# Substitutions in a minibinder against a DeoR family transcriptional regulator

The target is a DeoR family transcriptional regulator from Lactobacillaceae.

Target sequence: MKAIGIQHRRERILTLLEQQSPLAVSNLVQTLGVSDETVRHDLAILAKQGIVAKRYGQAELLPTATLPPVAARETTESEAKQAIAQAALALITPQMHTIGLDQGSTTALVAQGLSQFHEKTIVTRSLLSLIALKDGDNAFYTPGGYYNVDDMAFQNQNRDAMSDLQLDISFFGSSGVKNRQGTCSSSFTDAEAKQQMHQQSTLTVALLDHTKFEQTSLIAVTPFDQFDYLITDAQTDSTTLAELRQLTHVIVTKSEA

Starting binder: SDYITVSFRVRKTRFIFVFEFREDAENFARAVRELFAKKPKEDDDTKFIFELLSKFTKQLRKQ

All structures and outcomes described here are computed predictions, not laboratory measurements.

## The binder's second strand and the loop after it

For E20K, the model expects binding to fall, so the starting design remains the running best. The binder's Glu20, in the loop after the second strand, lies against the target's Asn156, Gln157 and Asn158 and hydrogen bonds to the backbone from Gln157 to Arg159. Lysine loses these bonds and rests instead on the target's Arg159 and Ala161. A carboxylate can accept hydrogen bonds from backbone amides and an ammonium group cannot, which probably explains the loss.

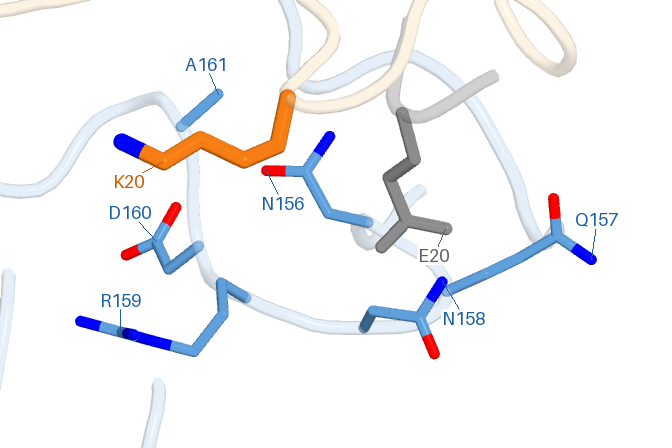
E20K is shown beside target residues Asn156 to Ala161, with the old side chain in gray, the new one in orange and the target's residues in blue. Throughout, dashed lines are the polar contacts of just the one model drawn; the text follows the consensus of the predictions, so the two can differ.

Computationally, the binder carrying E20H/F50E binds very unfavorably compared with the running best. It replaces both Glu20 and Phe50, a residue of the second helix that only grazes the target's Ile131. The model cannot place this mutant with confidence, so its contacts are unknown. Losing the carboxylate at position 20 may contribute, but the two substitutions cannot be separated.

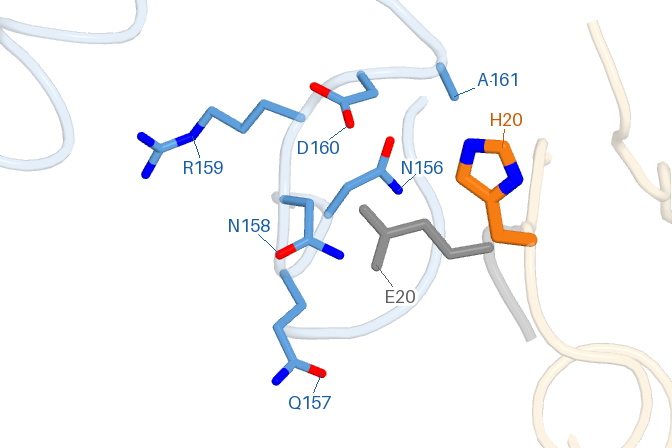
E20H is shown near target residues Asn156 to Ala161, with the mutant superimposed on the earlier design's pose.

Introducing F15M into the binder leaves its predicted affinity about unchanged, and the substitution is not kept. On the second strand, Phe15 rests against the target's Leu130 and Leu133, whereas methionine reaches Lys134 and Phe140. The binder's Thr13 gains contacts with the target's Leu133 and Lys134, while its Leu53 loses touch with Leu130. The flexible, nonpolar methionine seems to trade one set of contacts for another of similar value.

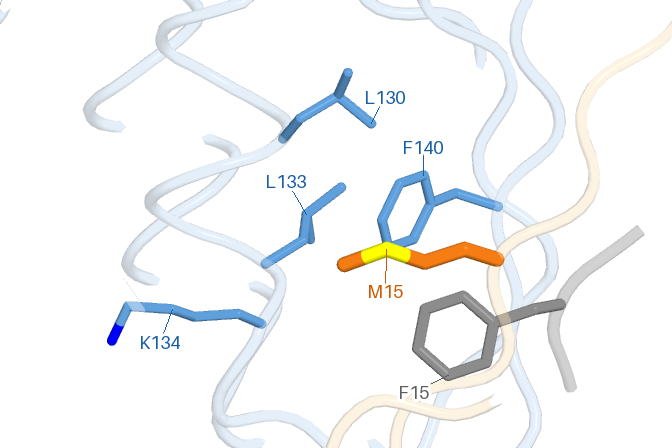
F15M is shown with the target's Leu130, Leu133, Lys134 and Phe140.

Versus the running best, the V18I mutant is predicted to be an equally good binder, so valine stays. The binder's Val18 pairs through its backbone with the target's Thr142 and Gly144, bonds to Asn156 and touches Met162. Isoleucine preserves all of this and also reaches the target's Tyr141. Both side chains are β-branched and suit a strand, and the added methylene apparently matters little.

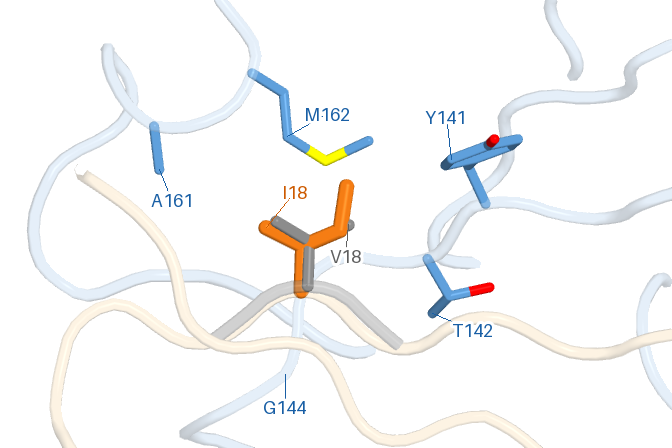
V18I is shown with the target's Tyr141, Thr142, Gly144, Ala161 and Met162.

## The far end of the binder's second helix

The K58E mutant is modelled to be as good a binder as the running best and is not carried forward. Neither lysine nor glutamate at this helical position keeps a steady contact with the target, which likely explains why the charge reversal is tolerated. A salt bridge from the binder's Arg61 to the target's Glu18 disappears, as it does with F15M and V18I, so it seems dispensable.

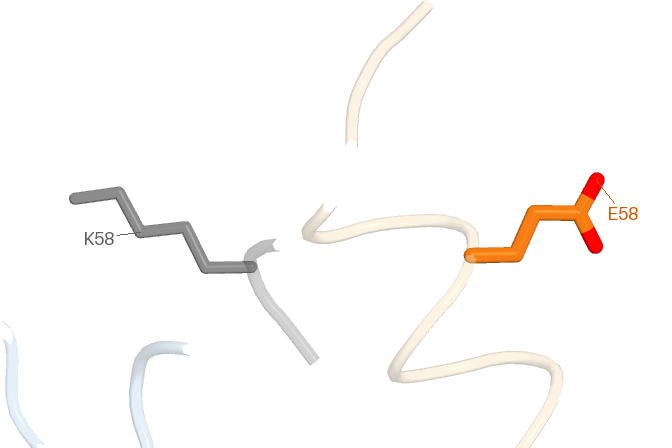
K58E is shown with the old binder superimposed on the new pose and no target residue near enough to draw.

The computed binding call for T57I is a gain, and this mutant becomes the running best. The binder's Thr57 sits against the target's Tyr147 and Phe154. Isoleucine keeps both contacts and extends to the target's Leu127. Exchanging a hydroxyl for more hydrocarbon plausibly suits this aromatic and aliphatic patch, and the gain comes even though the Arg61 salt bridge is again absent.

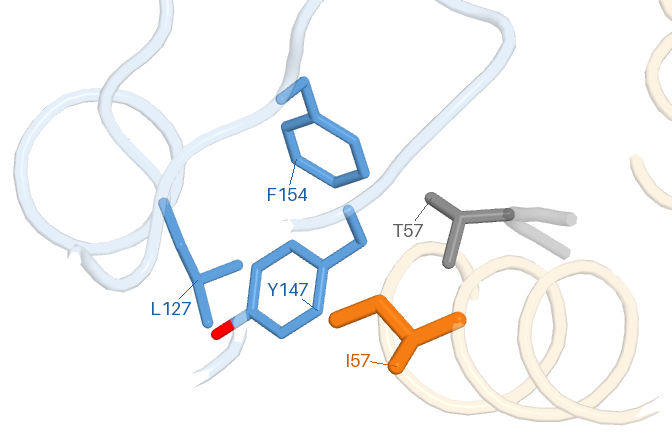
T57I is shown with the target's Leu127, Tyr147 and Phe154, with the old binder superimposed on the new pose.

For I16T/I57V, the model expects binding to fall, and both isoleucines are retained. On the binder's strand, Thr16 keeps the backbone bonds to the target's Phe140 and Thr142 and the contact with Tyr141. The shorter Val57, however, touches only Tyr147 and gives up Leu127 and Phe154. The contacts point toward position 57, although a more polar residue at 16 could also carry a cost.

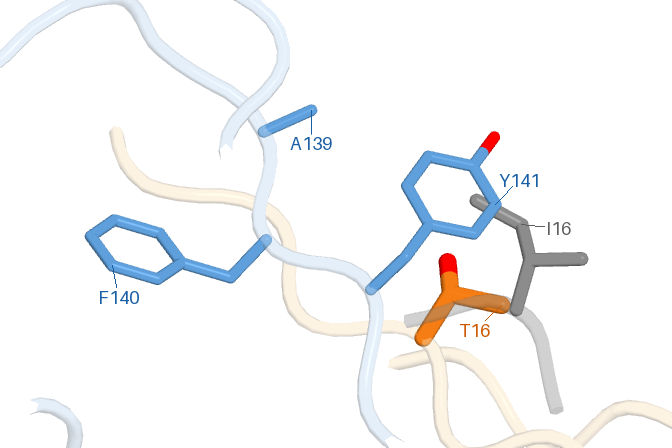
I16T is shown with the target's Ala139, Phe140 and Tyr141.

## The target's loop around Asp135

Computationally, the binder carrying D45L binds far more favorably than the running best, which it replaces. Asp45, early in the binder's second helix, puts a negative charge close to the target's Asp135. Leucine removes that charge and settles against the target's Leu133, Lys134 and Asp135. The binder's Lys12 also engages this loop, bonding through its backbone to Asp135 and touching Gly136. Relief of repulsion and new nonpolar packing probably act together.

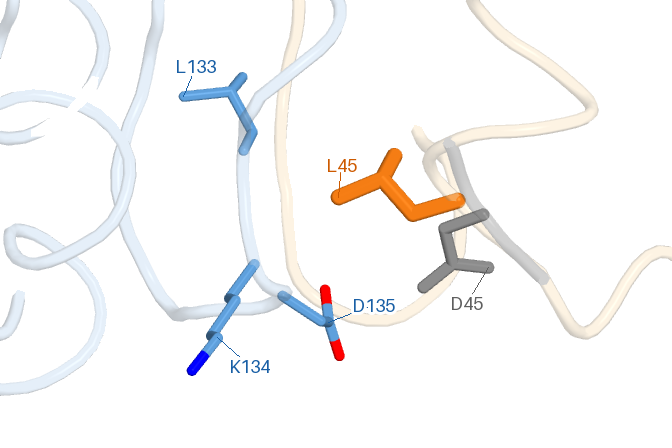
D45L is shown with the target's Leu133, Lys134 and Asp135.

Introducing L45W into the binder sharply decreases its predicted affinity, so leucine stays. Tryptophan touches the same target residues and even adds a hydrogen bond to the backbone of Leu133, but the binder's Lys12 no longer lies against Asp135 and Gly136. The bulky indole may disturb the fit around this loop. Avoiding a negative charge is apparently not enough, and size matters as well.

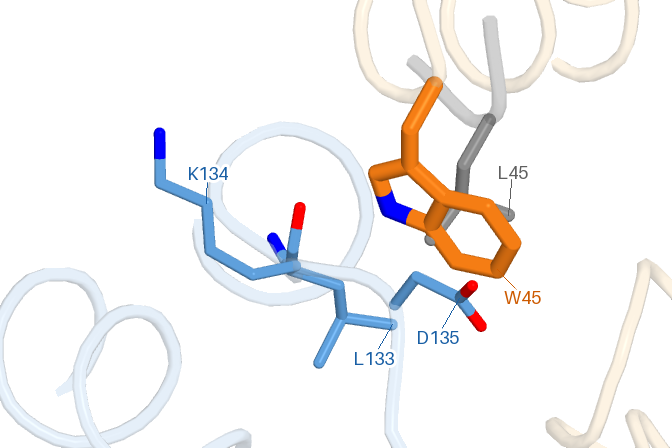
L45W is shown with the target's Leu133, Lys134 and Asp135.

## The target's Thr142 to Asn158 region

Versus the running best, the F17M/L60A mutant is predicted to be the weaker binder and is set aside. Methionine at strand position 17 touches the target's Thr142, as phenylalanine does. Near the end of the helix, Leu60 covers the target's Gly145 and Tyr146, while alanine meets Tyr146 and Tyr147. The binder's Arg61 gains a backbone bond to Gly145, but its Lys12 loses hold of Asp135 and Gly136. Smaller side chains may let the binder shift, though neither substitution can be singled out.

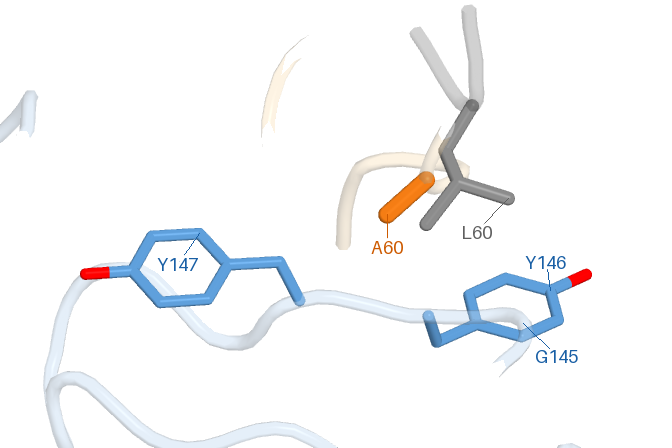
L60A is shown with the target's Gly145, Tyr146 and Tyr147.

The F19W/F56R mutant is modelled to be a much worse binder than the running best, and both phenylalanines stay. Phe19, on the binder's strand, lies over the target's Gly144 and Gly145, whereas tryptophan touches only Gly144. In the helix, Arg56 keeps the contact that Phe56 makes with the target's Phe154 and adds a bond to the backbone of Gly145. However, the binder's Ile57 loses Phe154 and its Leu45 loses Asp135. Extra bulk, a charge beside a nonpolar patch, or both may unsettle the helix.

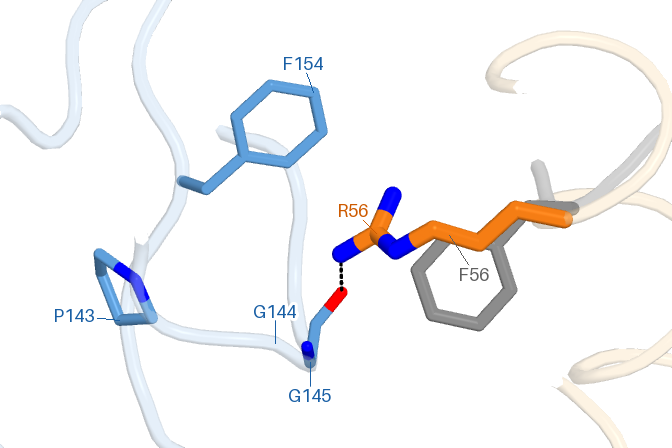
F56R is shown with target residues Pro143 to Gly145 and Phe154, with the old binder superimposed on the new pose.

The computed binding call for E20D/I57S is a large loss, and the running best stands. The binder's Asp20 still bonds to the backbone of the target's Gln157 and Asn158, although its packing shifts to Asn156 and Arg159. Ser57 makes no steady contact, abandoning the target's Tyr147 and Phe154, and the binder's Thr13 loses its bonds to Asp135. A small polar residue at 57 is the likelier cause, in keeping with the earlier mutants there, but the shorter acid is not tested alone.

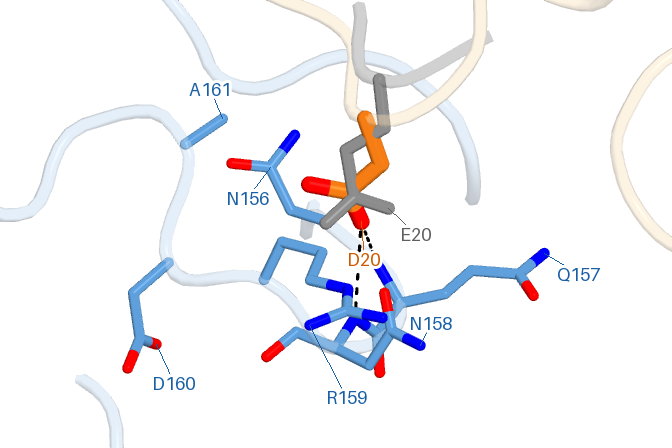
E20D is shown with target residues Asn156 to Ala161.

## Around the target's Leu130 and Ile131

For I49M/F50K, the model expects binding to rise, and this mutant becomes the running best. In the middle of the binder's helix, Ile49 rests on the target's Leu130, which methionine only brushes. Phe50 by now touches the target's Thr64, Leu67 and Ile131, and lysine keeps the latter two, presumably through its aliphatic stem. The contacts become fewer and do not explain the gain, nor can either substitution be credited alone.

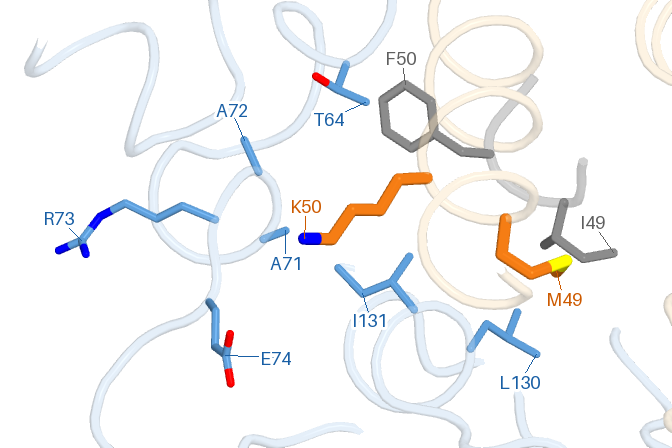
I49M/F50K is shown with the target's Thr64, Ala71 to Glu74, Leu130 and Ile131.

## The binder's loop before the second helix

Computationally, the binder carrying K39W/E42D binds comparably to the running best, and neither substitution is kept. Both loop positions lack steady contact with the target before and after the change. Even a large aromatic side chain seems to offer nothing where it has no surface to meet.

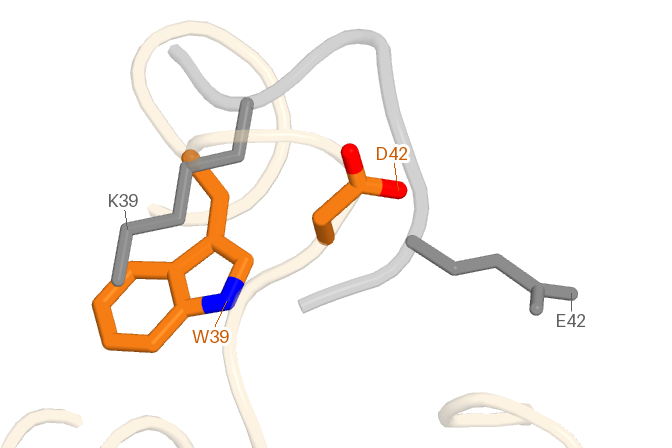
K39W/E42D is shown with no target residue near enough to draw.

## The binder's strand beside the target's Thr142

Introducing F17R into the binder greatly decreases its predicted affinity, so phenylalanine is retained. Phe17 lies against the target's Thr142. Arginine leaves that residue, touches Gly144 and hydrogen bonds to the backbone of Pro143 and Gly144, while the binder's Lys12 and Thr13 lose contacts with Asp135. The new bonds probably fail to repay the cost of putting a charge in place of a nonpolar ring.

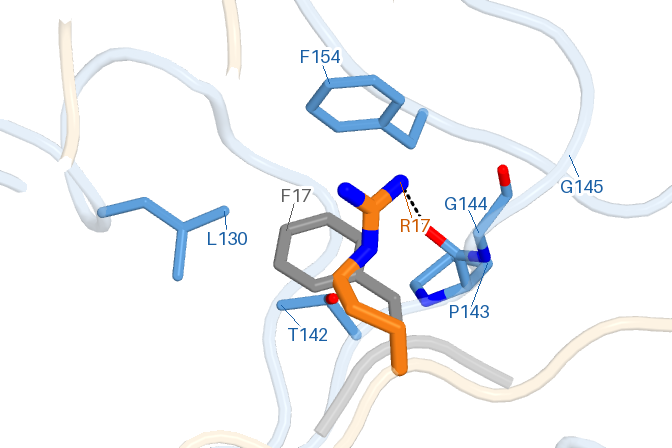
F17R is shown with the target's Leu130, Thr142 to Gly145 and Phe154.

## What the target asks of a binder

The best design overall carries D45L/I49M/F50K/T57I. It is predicted to bind far better than the starting design, and its interface is modelled with confidence.

Final binder: SDYITVSFRVRKTRFIFVFEFREDAENFARAVRELFAKKPKEDDLTKFMKELLSKFIKQLRKQ

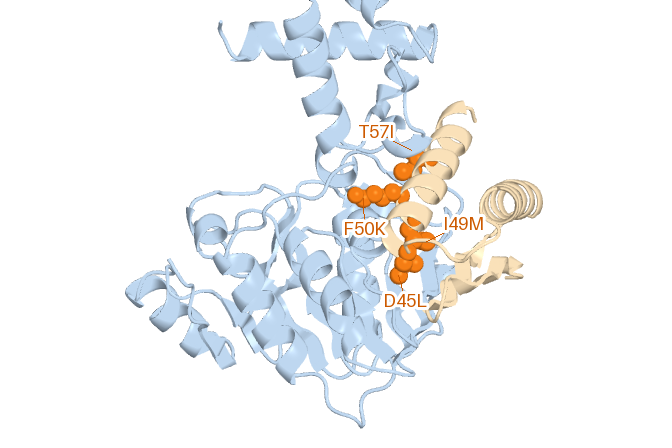
The final complex is shown with the target in pale blue, the binder in pale orange and the side chains that differ from the start as orange spheres.

The predictions favor a binder strand, Arg14 to Val18, that pairs with the target's backbone from Asn138 to Gly144. Along it they favor nonpolar side chains, with phenylalanine at 17, methionine tolerated at 15 and isoleucine tolerated at 18. At one end, the binder's Arg11 to Thr13 hold the target's Asp135 and Gly136. At the other, Glu20 accepts hydrogen bonds from the backbone of the target's Gln157 and Asn158.

On the binder's helix, the predictions favor a medium-sized aliphatic residue at 45, facing the target's Leu133 to Asp135, and isoleucine at 57, facing Leu127, Tyr147 and Phe154. The binder's Leu53, Phe56 and Leu60 extend this nonpolar face, and Met49 and Lys50 are favored as a pair. Positions 39, 42 and 58 appear permissive.

The predictions disfavor aspartate or tryptophan at binder position 45, lysine at 20 and arginine at 17. Less certainly, since the evidence comes from paired substitutions, they also disfavor smaller residues at 57 and 60, added bulk at 19 and a charge at 56. New hydrogen bonds do not appear to compensate when a substitution disturbs the surrounding fit.